Biochemist: What surface does this minibinder cover on our target, an N-acetylmuramoyl-L-alanine amidase domain-containing protein from Pseudomonadota?

Target sequence: MSIPSSWMPNATIARVILHWTAGAHKATDFDRQHYHLLIEDDGKLIRGIPTIDLNSLPRARSGYAAHTLNCNTGSIGVSMCAMAGAIERPFKAGTQPLTKAQWDAASQAVAELCRRYTIPVGPRTVLSHAEVQANLGIQQRGKWDIAKLPFDPAFDTPRECGDRFRAEVIAKLGR

Starting binder: MKNDYKESEYKIILDIDGKKREAKIYDEGFGKTRRLSVYLDYEGYLISSEVKALSSDSKEKVKEKVKKAIEEAVKIIKKE

The two are predicted to dock like this:
Amino acid sequence: MSIPSSWMPNATIARVILHWTAGAHKATDFDRQHYHLLIEDDGKLIRGIPTIDLNSLPRARSGYAAHTLNCNTGSIGVSMCAMAGAIERPFKAGTQPLTKAQWDAASQAVAELCRRYTIPVGPRTVLSHAEVQANLGIQQRGKWDIAKLPFDPAFDTPRECGDRFRAEVIAKLGR
Amino acid sequence: MKNDYKESEYKIILDIDGKKREAKIYDEGFGKTRRLSVYLDYEGYLISSEVKALSSDSKEKVKEKVKKAIEEAVKIIKKE
Repeated sequence: MSIPSSWMPNATIARVILHWTAGAHKATDFDRQHYHLLIEDDGKLIRGIPTIDLNSLPRARSGYAAHTLNCNTGSIGVSMCAMAGAIERPFKAGTQPLTKAQWDAASQAVAELCRRYTIPVGPRTVLSHAEVQANLGIQQRGKWDIAKLPFDPAFDTPRECGDRFRAEVIAKLGR
Repeated sequence: MKNDYKESEYKIILDIDGKKREAKIYDEGFGKTRRLSVYLDYEGYLISSEVKALSSDSKEKVKEKVKKAIEEAVKIIKKE
């Protein structure tokens, strides 16, 4: 297991939400305040400053990771450090593109979280920020992480990227 | 804590490439930090950036941070 057990305290968690930081390939202290787990461009795991239990059901507590508007309670925030300067339409990945190494490390880490917290893998429980409005009915303000995979451009909608991620998490749980 | 954040939306005017251009900002604050979703239409490109700020940042400081992020995106567009 790649996530240290001390990073995964007892908590009641319903979801994992996948993000990108819209920042540099390395985690900053600012980034660490908003997510429970961050993944750098080479796949290295960085502990977020809020602990997962601060986002536990039934109600997030002071100091919780604020990563998804109106969807922080019961949600672990996992963010890939990437996509500074990206252009949404037409798409340009910028100088800090999401890497396959980050994506693969993220699905491995999310598999470990799903195992630890007994989270099923489905579109409402393991999803990207870009999928929250469509899948959960919670209004978001134009968030597009993860609607594109720079390393595999055939995947260019939130649903396609999310389905791929969920399939990869499921494959890693089978190991 | 059903809603433990503050949010607003507003517009700012930036001087980008010698022209005044409008940026739409969704400003989400949680405790000491703010995340700004910044949108600007630059020559047919939709620049959409997340800009990180402090709750204590002045309006002037926010504008500086937003302008810097937009200028970085413009540099990327211009390399094409």

Structural biologist: Mostly loops. The binder's strands cross the target's helical Phe30 and His34 and loops around Leu69, Arg89 and Lys143, while its helix lies by target Ile87. Every structure, gain, loss and tie here is a computational estimate, not a measurement. Each round changes the binder and is compared with the reference, the best design so far.

Biochemist: Predict how lysine in place of Glu7, with arginine in place of Phe30, affects engagement.

Structural biologist: Probably weaker engagement. In the binder, Glu7 forms a salt bridge with target Arg141 and Phe30 rests on target Ala66. The variant has no reliable pose. Charge repulsion or lost packing could be responsible.

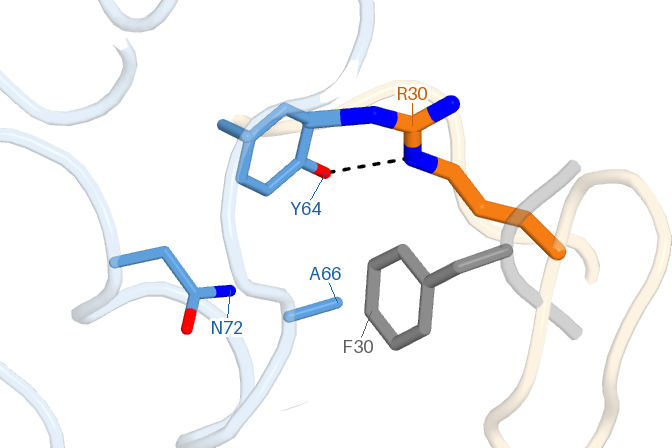
Arginine (orange) in place of binder Phe30 (gray), with target Tyr64, Ala66 and Asn72 (blue). Here and below, any dashes link polar atoms that lie close in one sampled model; the text follows the consensus of the predictions, so the two can differ.

Biochemist: Would I regret ordering leucine in place of Lys52?

Structural biologist: Probably; predicted binding gets worse, with no dependable pose. On strand 4, the lysine pairs with target Asp31, hydrogen-bonds to target Thr21's backbone and lies against target Phe30. Leucine can supply neither polar interaction, a likely explanation.

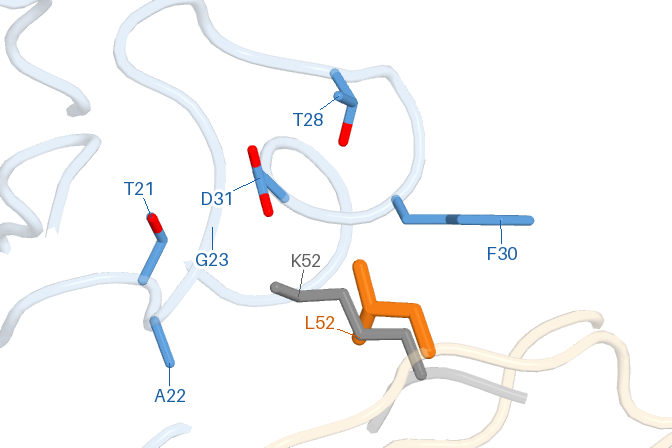
Leucine in place of Lys52, with target Thr21, Phe30 and Asp31.

Biochemist: With proline in place of Asp4, is the binder stronger or weaker?

Structural biologist: Neither; it is predicted to be comparable. This loop position gains packing against target Tyr64, but binder Tyr5 leaves target Leu69 and binder Ser48 loses its hydrogen bond to target Glu88. The effects may cancel, and Asp4 stays.

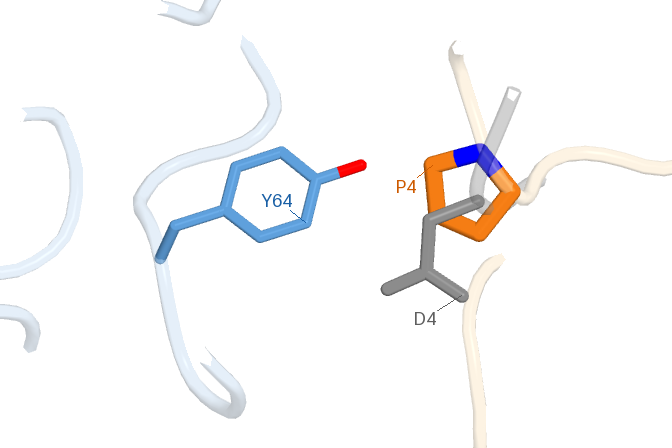
Proline in place of Asp4, with target Tyr64.

Biochemist: What should glutamate in place of Tyr5 do to engagement?

Structural biologist: Probably strengthen it greatly, making this the reference. On strand 1, the tyrosine simply rests on target Leu69. Glutamate keeps that contact, adds packing on target Tyr64, and hydrogen-bonds to the target's Tyr64, Asn72 and Asn70 backbone. That loop apparently suits a hydrogen-bond acceptor. Binder Glu7, Glu28 and Phe30 also settle against Leu69.

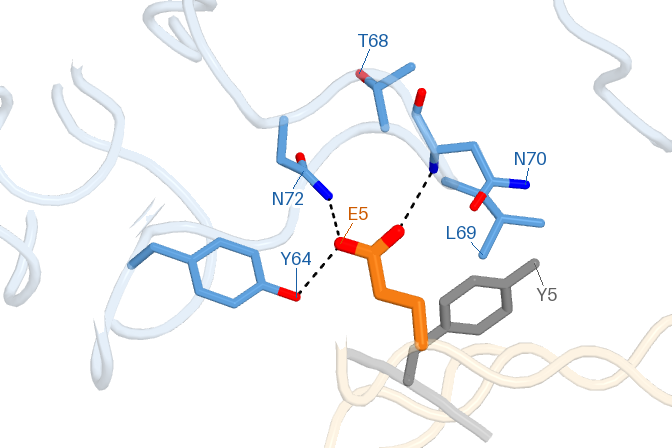
Glutamate in place of Tyr5, with target Tyr64, Leu69, Asn70 and Asn72.

Biochemist: Would I regret tyrosine in place of Phe30, aspartate in place of Ser48 and valine in place of Ala53?

Structural biologist: Probably; predicted binding is far worse. Binder Tyr30 trades the target's His34, Ala66 and Leu69 for its Tyr64. Binder Asp48 puts negative charge beside target Glu88, where serine made a hydrogen bond. Position 53 remains peripheral. The first two look suspect, but neither is isolated.

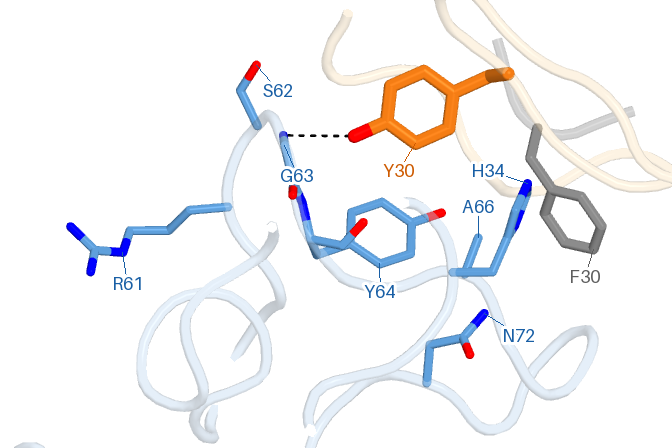
Tyrosine in place of Phe30, with target His34, Tyr64 and Ala66.

Biochemist: Stronger or weaker with tyrosine in place of Glu5, valine in place of Phe30 and serine in place of Thr33?

Structural biologist: Much weaker, by prediction. Tyrosine packs on target Tyr64 and Ala66 without glutamate's hydrogen bonds, and the small valine only grazes the target. Serine's hydrogen bond goes to target Gln33 instead of His34. Losing Glu5 plausibly matters, though the others may contribute.

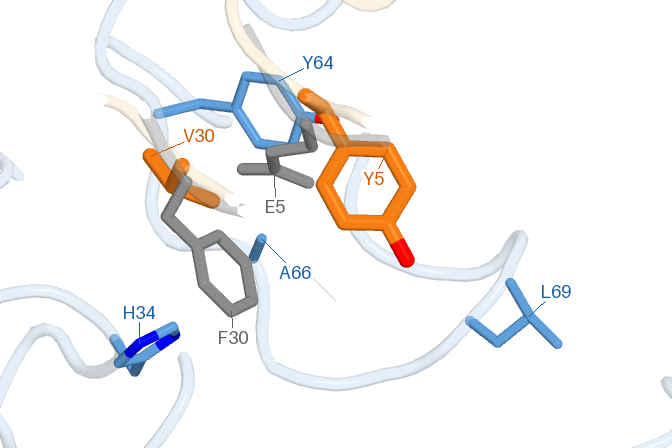
Tyrosine in place of Glu5 and valine in place of Phe30, with target His34, Tyr64, Ala66 and Leu69, the old binder overlaid on the new pose.

Biochemist: Predict engagement with arginine in place of Glu5 and phenylalanine in place of Glu28.

Structural biologist: Probably weaker. Arginine hydrogen-bonds only to target Asn70. Phenylalanine, on strand 2, lies against target Leu69 and Arg141 but gives up the salt bridge to target Lys143. Either loss could count.

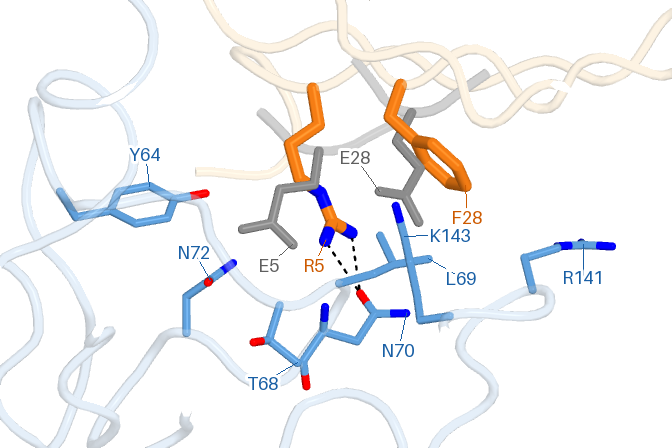
Arginine in place of Glu5 and phenylalanine in place of Glu28, with target Leu69, Asn70, Arg141 and Lys143.

Biochemist: Is tryptophan in place of Glu50 an order I'd regret?

Structural biologist: Probably; predicted binding falls sharply and the pose is uncertain. The glutamate, on strand 4, sits against target Ala22. My inference is that the large indole doesn't fit there.

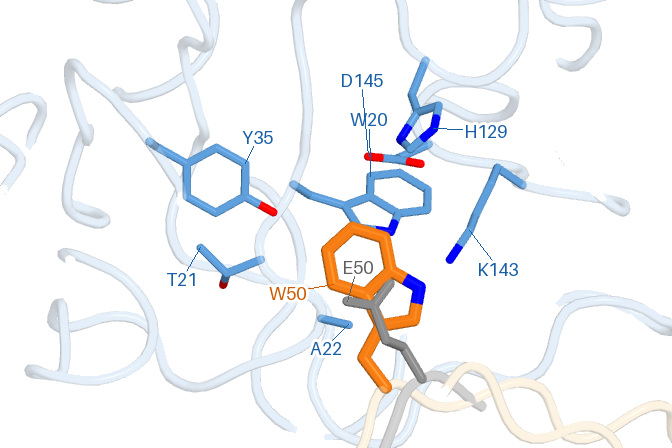
Tryptophan in place of Glu50, with target Thr21, Ala22 and Lys143.

Biochemist: And arginine in place of Glu5 alone: stronger or weaker?

Structural biologist: Far weaker in the prediction, with no trustworthy pose. A long, positive hydrogen-bond donor seems a poor substitute for the carboxylate at target Tyr64, Asn70 and Asn72. Binder Phe28 may have cushioned this change earlier.

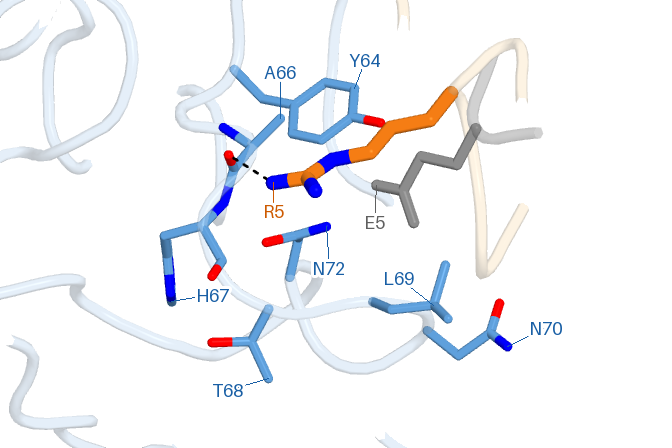
Arginine in place of Glu5, with target Tyr64, Asn70 and Asn72.

Biochemist: How does engagement respond to histidine in place of Phe30, arginine in place of Lys52 and phenylalanine in place of Ile76?

Structural biologist: It probably weakens greatly. Histidine retains only target Ala66. Arginine keeps the salt bridge to target Asp31 but loses target Thr21 and Phe30. On the helix, position 76 moves from the target's Gly85 and Gly94 to its Ile87 and Lys92. The pose shifts and binder Glu5 loses its hydrogen bonds, with no single change clearly responsible.

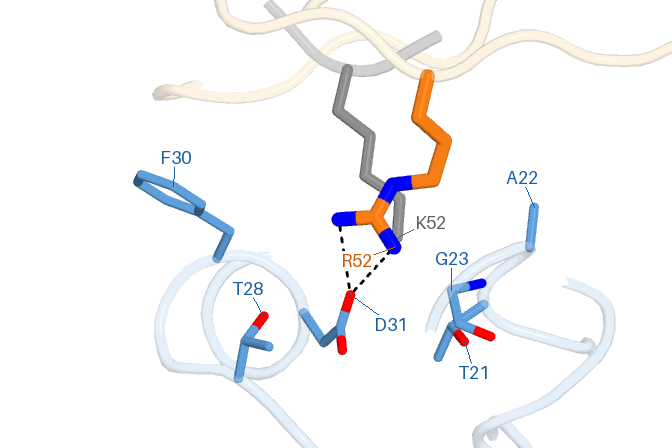
Arginine in place of Lys52, with target Thr21, Ala22, Phe30 and Asp31.

Biochemist: Any regrets over aspartate in place of Lys2, tyrosine in place of Glu7 and phenylalanine in place of Arg35?

Structural biologist: No, predicted binding improves, and all three enter the reference. Tyrosine lies against target Leu69 and Arg141, replacing the salt bridge to Arg141 with a hydrogen bond. Phenylalanine, on strand 3, sheds arginine's hydrogen bonds but keeps packing on target Phe30 and His34, and removes a positive charge near target Lys143. Aspartate hardly reaches the target. The aromatics plausibly help, but the credit can't be divided.

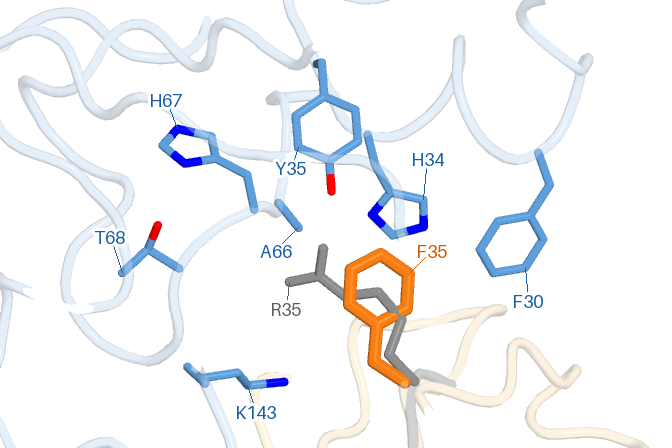
Phenylalanine in place of Arg35, with target Phe30, His34 and Lys143.

Biochemist: Would you call it stronger or weaker with leucine in place of Glu50?

Structural biologist: Stronger, as modelled, so the reference takes it. Leucine stays against target Ala22 and forfeits the salt bridge glutamate now makes with target Lys143. Given tryptophan's result, this spot seems to prefer a nonpolar side chain of moderate size.

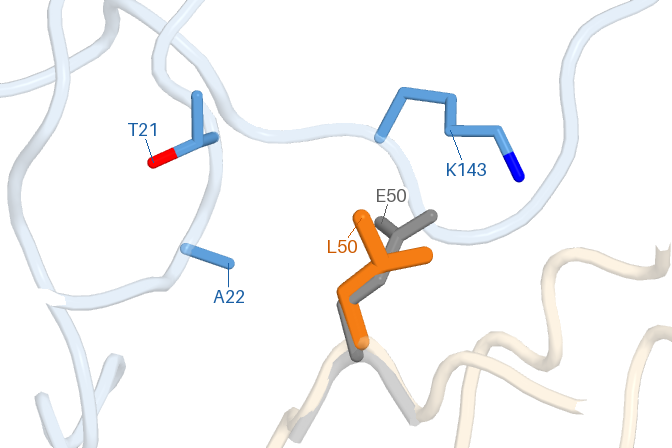
Leucine in place of Glu50, with target Ala22 and Lys143.

Biochemist: Predict the consequence of threonine in place of Ala73.

Structural biologist: Probably no change in engagement. From the helix, alanine brushes target Gly85 and Ile87, whereas threonine packs against Ile87. That apparently adds little, so Ala73 stays.

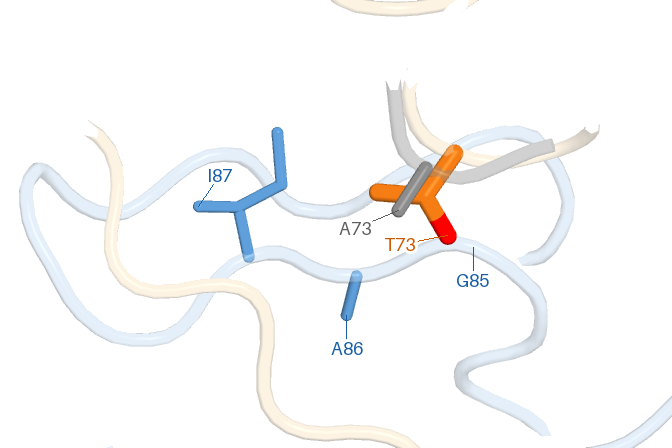
Threonine in place of Ala73, with target Gly85 and Ile87.

Biochemist: Would I regret leucine in place of Asn3 with lysine in place of Tyr39?

Structural biologist: No, binding is expected to improve, and both join the reference. The loop asparagine only skims target Arg59, while leucine nestles against target Ala60 and Tyr64. Lysine, on strand 3, keeps tyrosine's contact with target Gly142 and adds a salt bridge to target Glu88. Nonpolar packing, charge pairing or both could explain it.

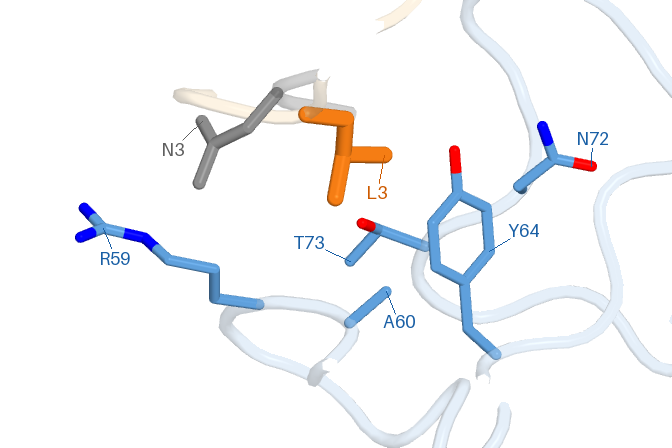
Leucine in place of Asn3, with target Arg59, Ala60 and Tyr64.

Biochemist: Stronger or weaker with asparagine in place of Arg34 and lysine in place of Ile76?

Structural biologist: Predicted weaker. Binder position 34 is marginal either way. Lysine keeps target Gly94 but loses the contact isoleucine now has with target Lys92, perhaps through charge repulsion. Binder Ser48 also loses a backbone hydrogen bond to target Trp144. Neither change is isolated.

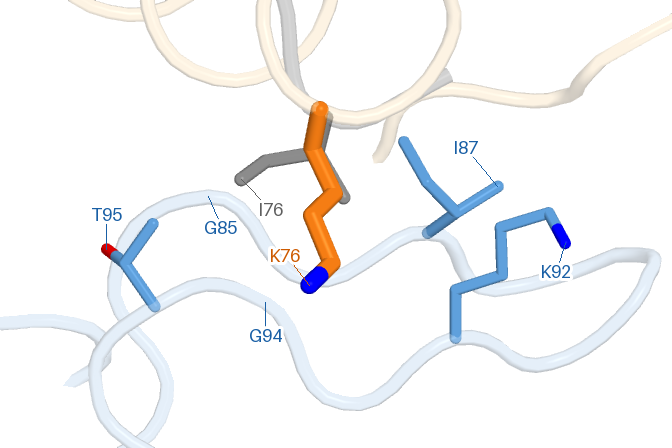
Lysine in place of Ile76, with target Lys92 and Gly94.

Biochemist: What do you predict for tryptophan in place of Glu80?

Structural biologist: Probably unchanged engagement, so Glu80 stays. At the binder's end, tryptophan still leans on target Lys92, but the salt bridge goes, as does binder Ile76's contact with that lysine. The ring may just compensate.

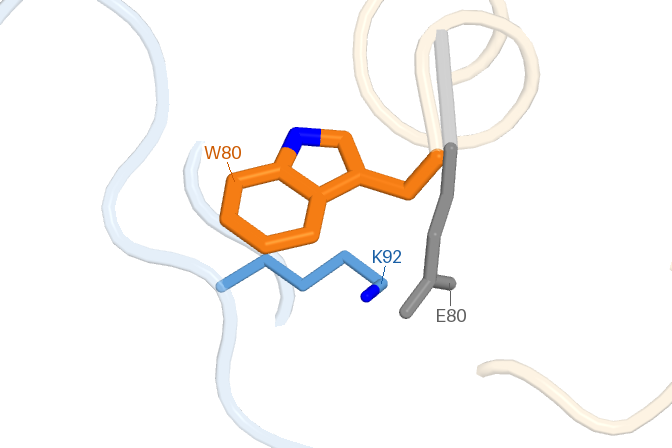
Tryptophan in place of Glu80, with target Lys92.

Biochemist: Which design comes out best?

Structural biologist: The one carrying Asp2, Leu3, Glu5, Tyr7, Phe35, Lys39 and Leu50. It is predicted to bind far better than the start, with a confidently modelled interface.

Final binder: MDLDEKYSEYKIILDIDGKKREAKIYDEGFGKTRFLSVKLDYEGYLISSLVKALSSDSKEKVKEKVKKAIEEAVKIIKKE

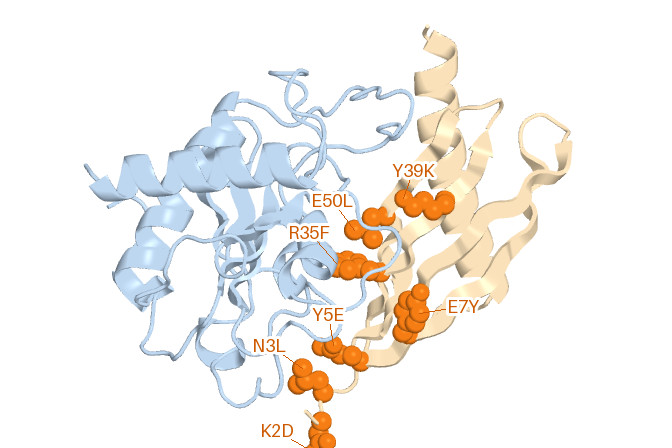
The whole final complex, target pale blue and binder pale orange, with side chains that differ from the start as orange spheres.

Biochemist: So what does this target want from a binder?

Structural biologist: The predictions most clearly favor binder Glu5, accepting hydrogen bonds from the target's Tyr64 to Asn72 loop; Lys52, reaching target Asp31 and Thr21; and a medium nonpolar residue at 50, against target Ala22.

With support only from grouped changes, they favor binder Leu3 at target Tyr64, Tyr7 across target Leu69 and Arg141, Phe30 and Phe35 around target His34, Lys39 and Ser48 at target Glu88, and Ile76 by target Lys92. Binder positions 4, 73 and 80 look tolerant of the changes tried.

They argue against arginine or tyrosine at binder position 5, tryptophan at 50, leucine at 52 and, more tentatively, replacing binder Phe30 or setting like charges beside the target's Glu88, Lys92 or Arg141.